# Nanobody edits against the cell fate regulator YlbF

Target, YlbF (YheA/YmcA/DUF963 family) from Bacillota: MGYIHELAHKLAKALQASPENQTFQEARRRVKADSRAEKQLLALRSKQWELAALQAQGKTPDAEHLKALQELAAAVQANPVAREYVEAEAQLTQLWSEINRILAEALGLPVAAQGSGPGR

Starting nanobody, numbered sequentially along the chain: QVQLQESGGGLVQAGGSLRLSCAASGSNLLTQGYGWYRQAPGKEREFVAGISPFQETIYADSVKGRFTISRDNAKNTVYLQMNSLKPEDTAVYYCAVFRSFSLTAVSMISKDKYYWGQGTQVTVSS

A model of the two together, with the target as the first chain:
Amino acid sequence: MGYIHELAHKLAKALQASPENQTFQEARRRVKADSRAEKQLLALRSKQWELAALQAQGKTPDAEHLKALQELAAAVQANPVAREYVEAEAQLTQLWSEINRILAEALGLPVAAQGSGPGR
Amino acid sequence: QVQLQESGGGLVQAGGSLRLSCAASGSNLLTQGYGWYRQAPGKEREFVAGISPFQETIYADSVKGRFTISRDNAKNTVYLQMNSLKPEDTAVYYCAVFRSFSLTAVSMISKDKYYWGQGTQVTVSS
């Protein structure tokens, strides 16, 4: 196993032990044990993914769709188990994106846009 | 740029199974989620199943327990295992790549966050 593979394994261990991953795995476990939080998160994600389907068809979501998204987001925000999961997922996703950007830039590979992320 | 190619569609009798594949190329997709959507004749495109970069899965109620989404990061490929197929599952199935969602309004209405494949036809006969 070569030197680059050793570094890759060290990075994997650091990611596994990272505060971001530890917080995410704990939050995920709490959601799986809490059917109310799980239902809220599924409802919110389903509505967000409906928006993606509308946008793929060149359609704009109507006011009723946006109101439903806002109400589901508010319900998630009001439930600590659900809210902490979304926050932890975002933090871990950000860390993973930063690592992939570093690697892609080193190889001269394209980097996917991060949106309004953490310029975040 | 990202290119997505769906495969594995076809004609199957009710109660049968199909496995759809979505091969992704063009960039590193480990930080992005994948989704399967479908569009039946005369209907709007609808969400079927999604998988996050961290293997979290979500299913539409209509397919829960029958369909399984999975991903193989080494092959940059996403699968949809469809069991116990019904005639109402007849549709063109699309693979899509999307970012993780957030709770901010800006993220919920952002355009151009998704890449789509060309689709594969699934037809379930009675």

All structures and binding effects described here were computed, not measured.

## Round 1: L103I

L103I was predicted to be neutral. The binder's CDR3 leucine had no stable target contact, whereas isoleucine reached target V86, and binder F54 picked up target E89. These additions apparently counted for little, and the starting design remained the reference.

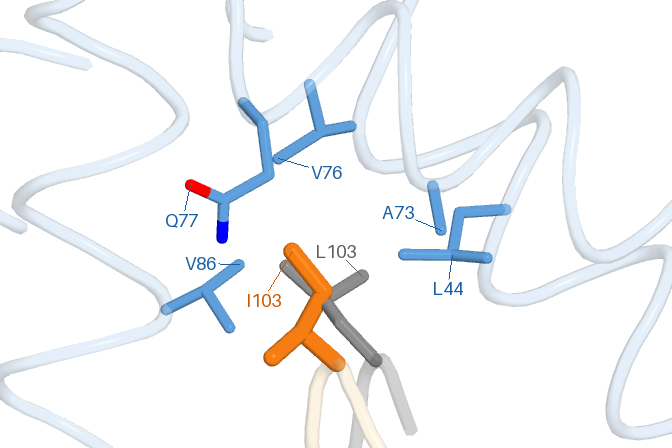
L103I near target L44, Q77 and V86, with the old side chain gray, the new one orange and target residues blue. Throughout, dashed lines are the polar contacts of just the one model drawn; the text counts only contacts that most of the models share.

## Round 2: L30K

Predicted affinity fell with L30K, so it was dropped. In CDR1, leucine had rested against target W96 and hydrogen-bonded to it through the backbone. A charged lysine is probably a poor partner here, though the variant gave no reliable pose to inspect.

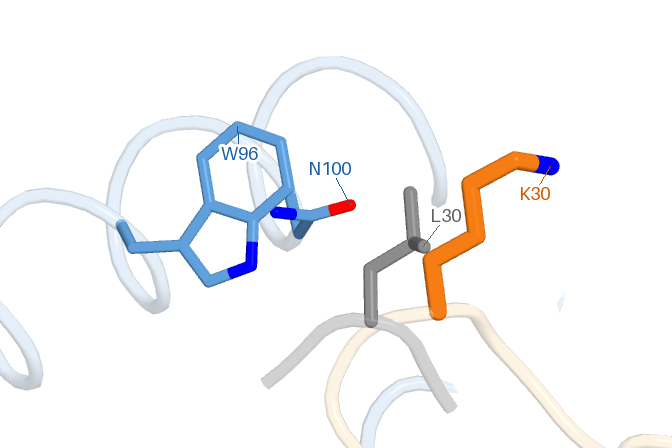
L30K beside target W96 and N100.

## Round 3: T31M

T31M was predicted to be harmless and left the reference unchanged. The CDR1 threonine had touched target W96, S97 and N100, while the longer methionine touched T93 and W96. Binder F54 exchanged target W96 for E89, so contacts seemed mostly to be redistributed.

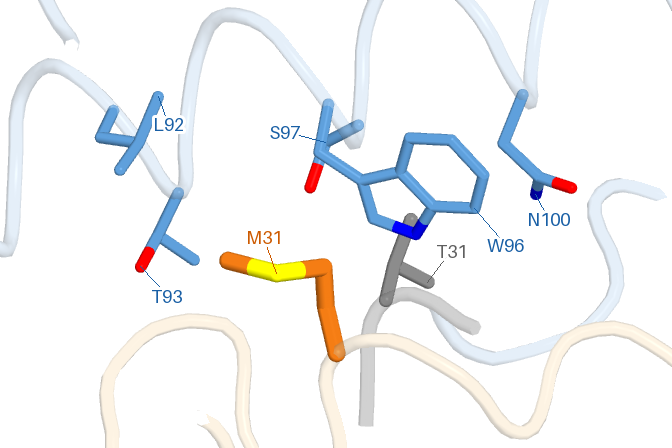
T31M among target T93, W96, S97 and N100.

## Round 4: I58W

I58W ranked higher and became the reference. The CDR2 isoleucine had leaned on target L42, R45 and W49, but tryptophan lay against L41 and Y85. Its broad ring plausibly covered this nonpolar patch better. Binder F101 also gained target R45, while binder N28 lost its hydrogen bond to target N100.

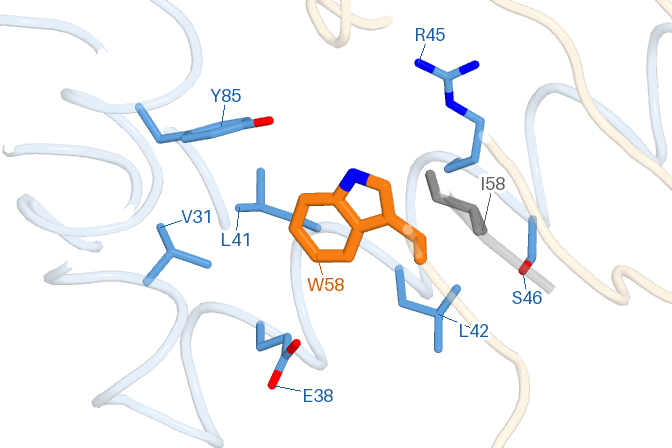
I58W with target L41, L42, R45 and Y85.

## Round 5: W58K, A96V, L103F, S110H

Together, W58K, A96V, L103F and S110H were predicted to be strongly deleterious and were discarded. No trustworthy pose emerged. Replacing the ring that covered target L41 and Y85 with a charge is one suspect. However, CDR3 changed too: L103 had by now been touching target V86, S110 had grazed Q55, and A96 had no lasting contact.

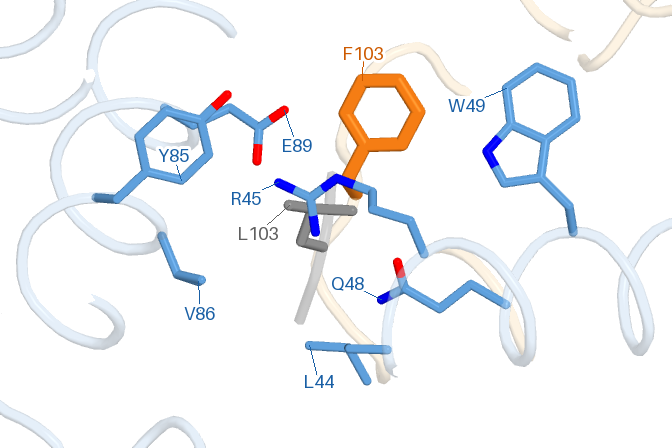
L103F near target Q48, V86 and E89.

## Round 6: T31V, F54Y, F98V, Y114F

Predicted affinity decreased with T31V, F54Y, F98V and Y114F, so the reference stood. Binder V31 kept only target W96. In CDR2, Y54 hydrogen-bonded to target R28 and T93 but lost the phenylalanine's contact with W96. In CDR3, V98 still met target W49, and F114 added W49 and A56 to A52.

The pose shifted, separating binder L30 from target W96 and binder W58 from target L41. Those losses may have outweighed the gains, but no single edit could be blamed.

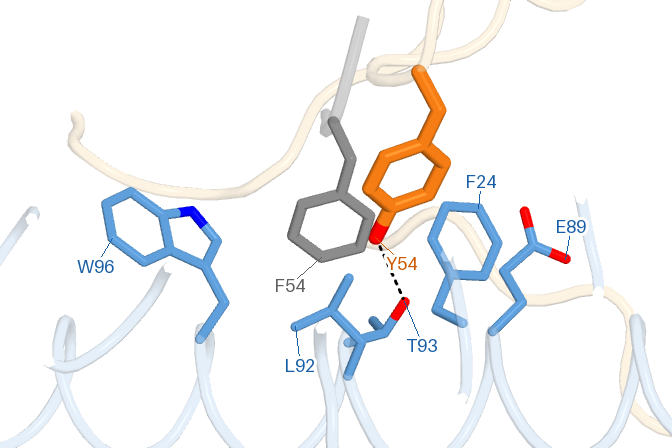
F54Y among target F24, L92, T93 and W96.

## Round 7: L30A, F54R, A96M, L103F

The set L30A, F54R, A96M and L103F ranked far lower and was dropped. Without a dependable pose, any explanation is tentative. Alanine shortened the side chain facing target W96, and arginine replaced a ring nestled among target F24, E89, L92, T93 and W96. Either could have hurt, as could the extra CDR3 bulk at 96 and 103.

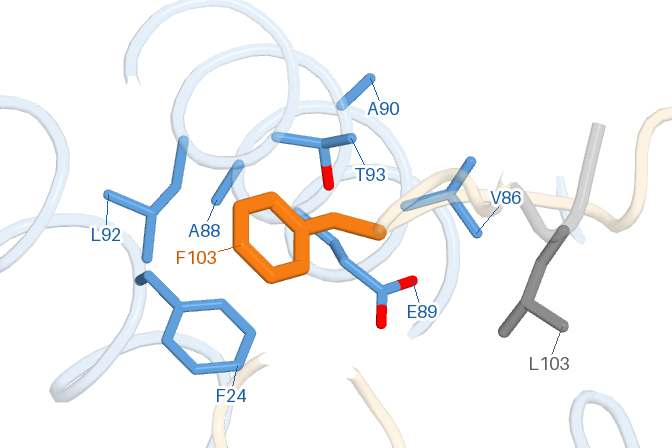
L103F, with the variant overlaid on the earlier pose, near target V86, E89 and A90.

## Round 8: E56D, T104I, S110L, K111A

E56D, T104I, S110L and K111A were jointly predicted to be beneficial and formed the new reference. In CDR2, the shorter D56 kept the salt bridge to target R28, gave up the one to K32, and hydrogen-bonded to Y85.

In CDR3, T104 had made no consistent contact, and S110 and K111 had only brushed target Q55. Now I104 met target L44 and V86, L110 met P61 and L66, and A111 had no stable partner. The pose moved, bringing binder V106 onto target L69 and adding backbone hydrogen bonds from binder F54 to target R28 and binder L103 to target Q48. More nonpolar burial is a plausible reason, though the credit belongs to the set.

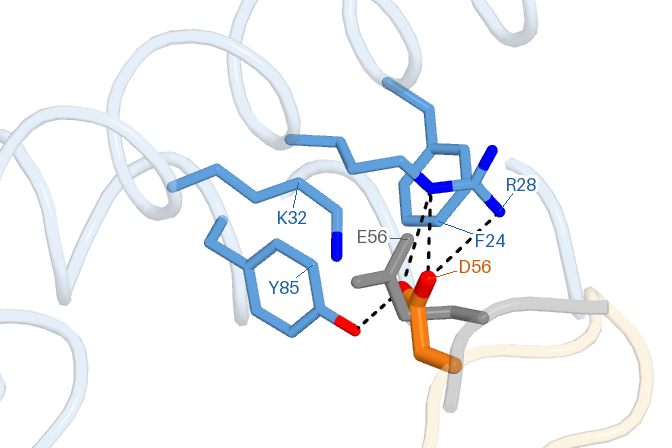
E56D with target R28, K32 and Y85.

## Round 9: Y34K

Y34K left predicted affinity about the same and was not kept. The CDR1 tyrosine had only skimmed target W49, and lysine found no regular partner. Elsewhere, binder D56 gained a salt bridge to target K32, while binder Y37 lost its hydrogen bond to the backbone of target W49. Such trades may have cancelled out.

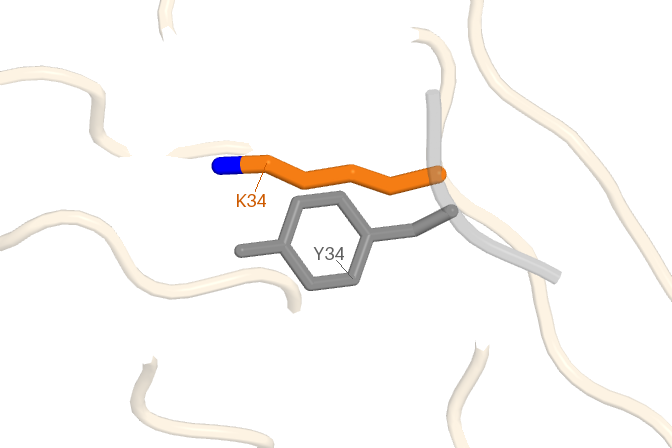
Y34K, with no target residue close enough to draw.

## Round 10: T31L, I51V, F101Q, I104S

Predicted affinity fell sharply with T31L, I51V, F101Q and I104S, and none was retained. Binder Q101 lost the phenylalanine's contact with target W49, and S104 let go of target L44 and V86. L31 stayed on target W96, while CDR2 position 51 made no firm contact either way. The pose also shifted. Making two hydrophobic CDR3 contacts polar seems the likeliest cause, although neither edit was tested alone.

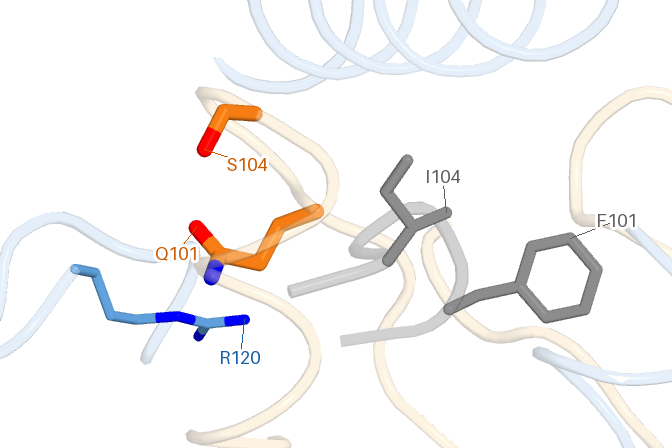
F101Q and I104S, with the old binder overlaid on the new pose and target R120 drawn.

## Round 11: L110P

L110P was predicted to be harmful, so leucine stayed. It had reached target P61 and L66, whereas proline merely grazed Q55. Binder L103 and I109 also lost their interactions with target Q48. Proline's short, rigid ring probably both removed hydrophobic contact and disturbed the loop.

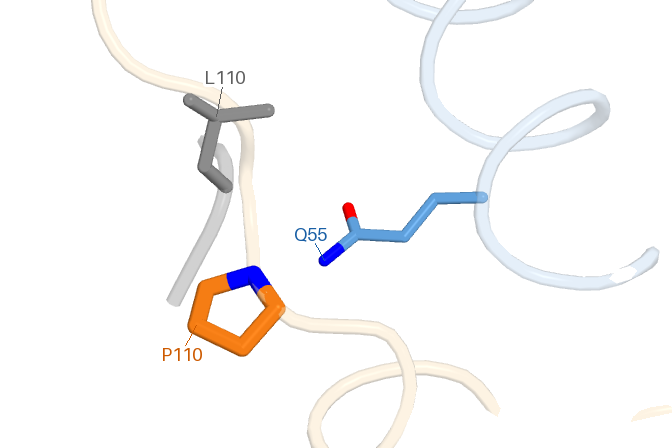
L110P, with the old binder overlaid on the new pose, near target Q55.

## Round 12: F54V, D56G, Y59F, Y114H

Combining F54V, D56G, Y59F and Y114H greatly decreased predicted affinity, and the reference held. Binder V54 kept target F24 and L92 but lost E89, T93 and W96. G56 gave up the salt bridge to target R28 and the hydrogen bond to Y85. Binder positions 59 and 114 kept their contacts with target L42 (faint) and A52, which points toward the two shortened CDR2 side chains.

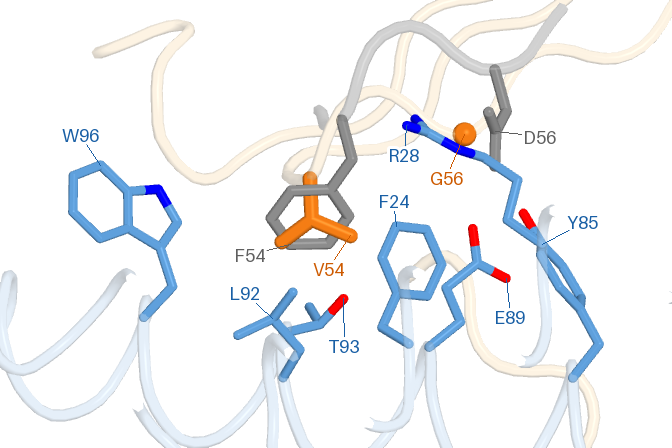
F54V and D56G facing target F24, R28, Y85 and W96.

## Round 13: Y34L, S52V, F54S, I109E

Y34L, S52V, F54S and I109E ranked much lower as a group and were set aside. The complex could not be modelled with confidence. Binder Y34 and S52 had been marginal contacts, but F54 had occupied a largely nonpolar pocket, and I109 had lain against target Q48 and L69. A small polar serine and a charged glutamate probably suited those sites poorly.

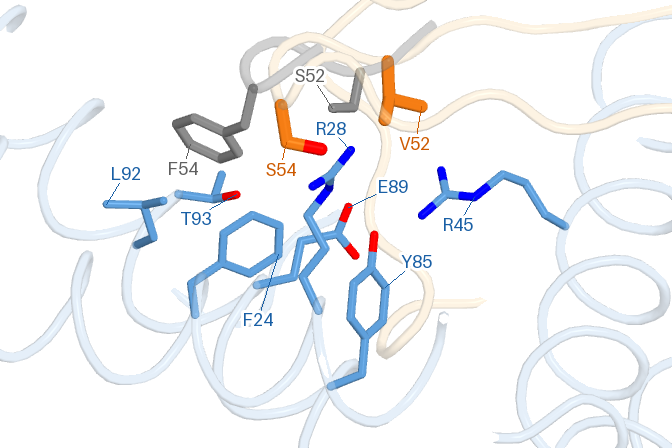
F54S and S52V near target F24, E89 and L92.

## Round 14: F98L

Predicted affinity rose with F98L, which became the reference. The CDR3 phenylalanine had touched target W49 and A52, and leucine kept only W49. Binder N28 gained a hydrogen bond to the backbone of target A112. Leucine may fit more comfortably, but the local contacts did not explain the gain.

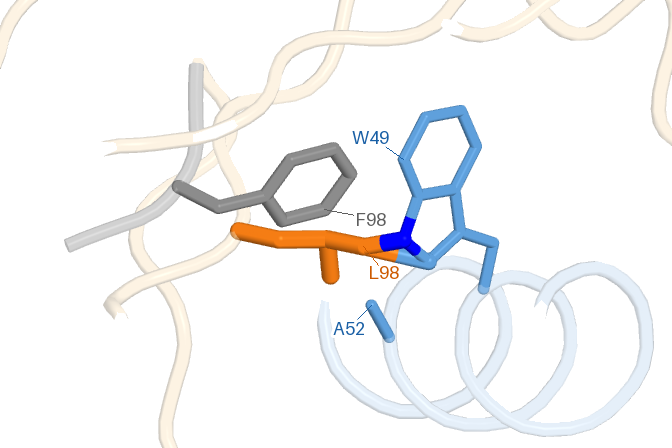
F98L beside target W49 and A52.

## Round 15: F101Y

F101Y was predicted to be neutral and was not carried forward. By now the CDR3 phenylalanine only brushed target Q48. Tyrosine sat more fully against it, and binder S102 gained a backbone hydrogen bond to the same glutamine, yet neither produced a clear advantage.

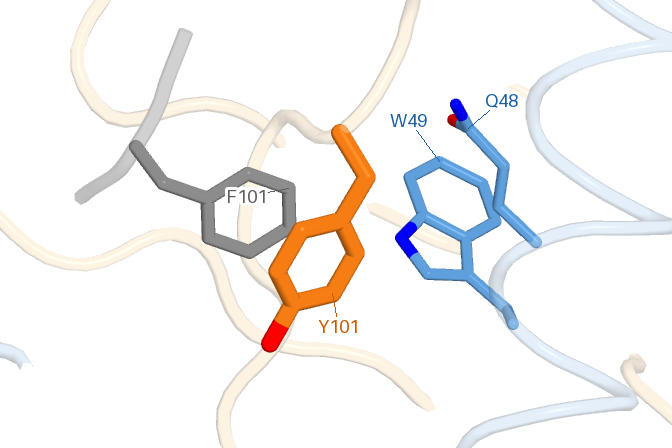
F101Y, with the old binder overlaid on the new pose, near target Q48 and W49.

## The resulting design

The best design, from round 14, carried E56D, I58W, F98L, T104I, S110L and K111A. It ranked far higher than the start, with moderate confidence in its predicted interface.

Final sequence: QVQLQESGGGLVQAGGSLRLSCAASGSNLLTQGYGWYRQAPGKEREFVAGISPFQDTWYADSVKGRFTISRDNAKNTVYLQMNSLKPEDTAVYYCAVLRSFSLIAVSMILADKYYWGQGTQVTVSS

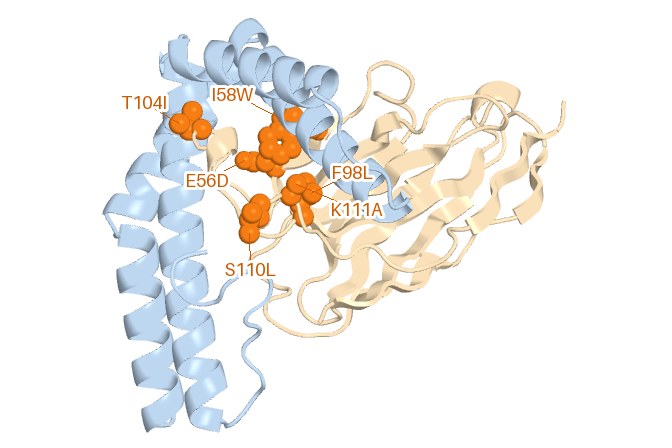
The final complex, with the target pale blue, the binder pale orange and the changed side chains as orange spheres.

## What this target wants

The predictions favor hydrophobic coverage of the target's helices. In CDR2, that means F54 in the pocket lined by target F24, L92, T93 and W96, and a large aromatic at 58 against target L42 and Y85. Between them, an acidic D56 pairs with target R28 and hydrogen-bonds to Y85.

They also favor L30 on target W96, and leucine over phenylalanine at 98, which joins binder framework residues Y37 and F47 around target W49. In CDR3, nonpolar I104 and V106 meet target V86 and L69. Leucine was preferred to proline at 110, although its contacts did not persist in the final model.

The changes to avoid are lysine at binder position 30 and proline at 110. Replacing F54, stripping the side chain from 56, or making 58, 101, 104 or 109 polar also looks risky, though that evidence came only from combined edits.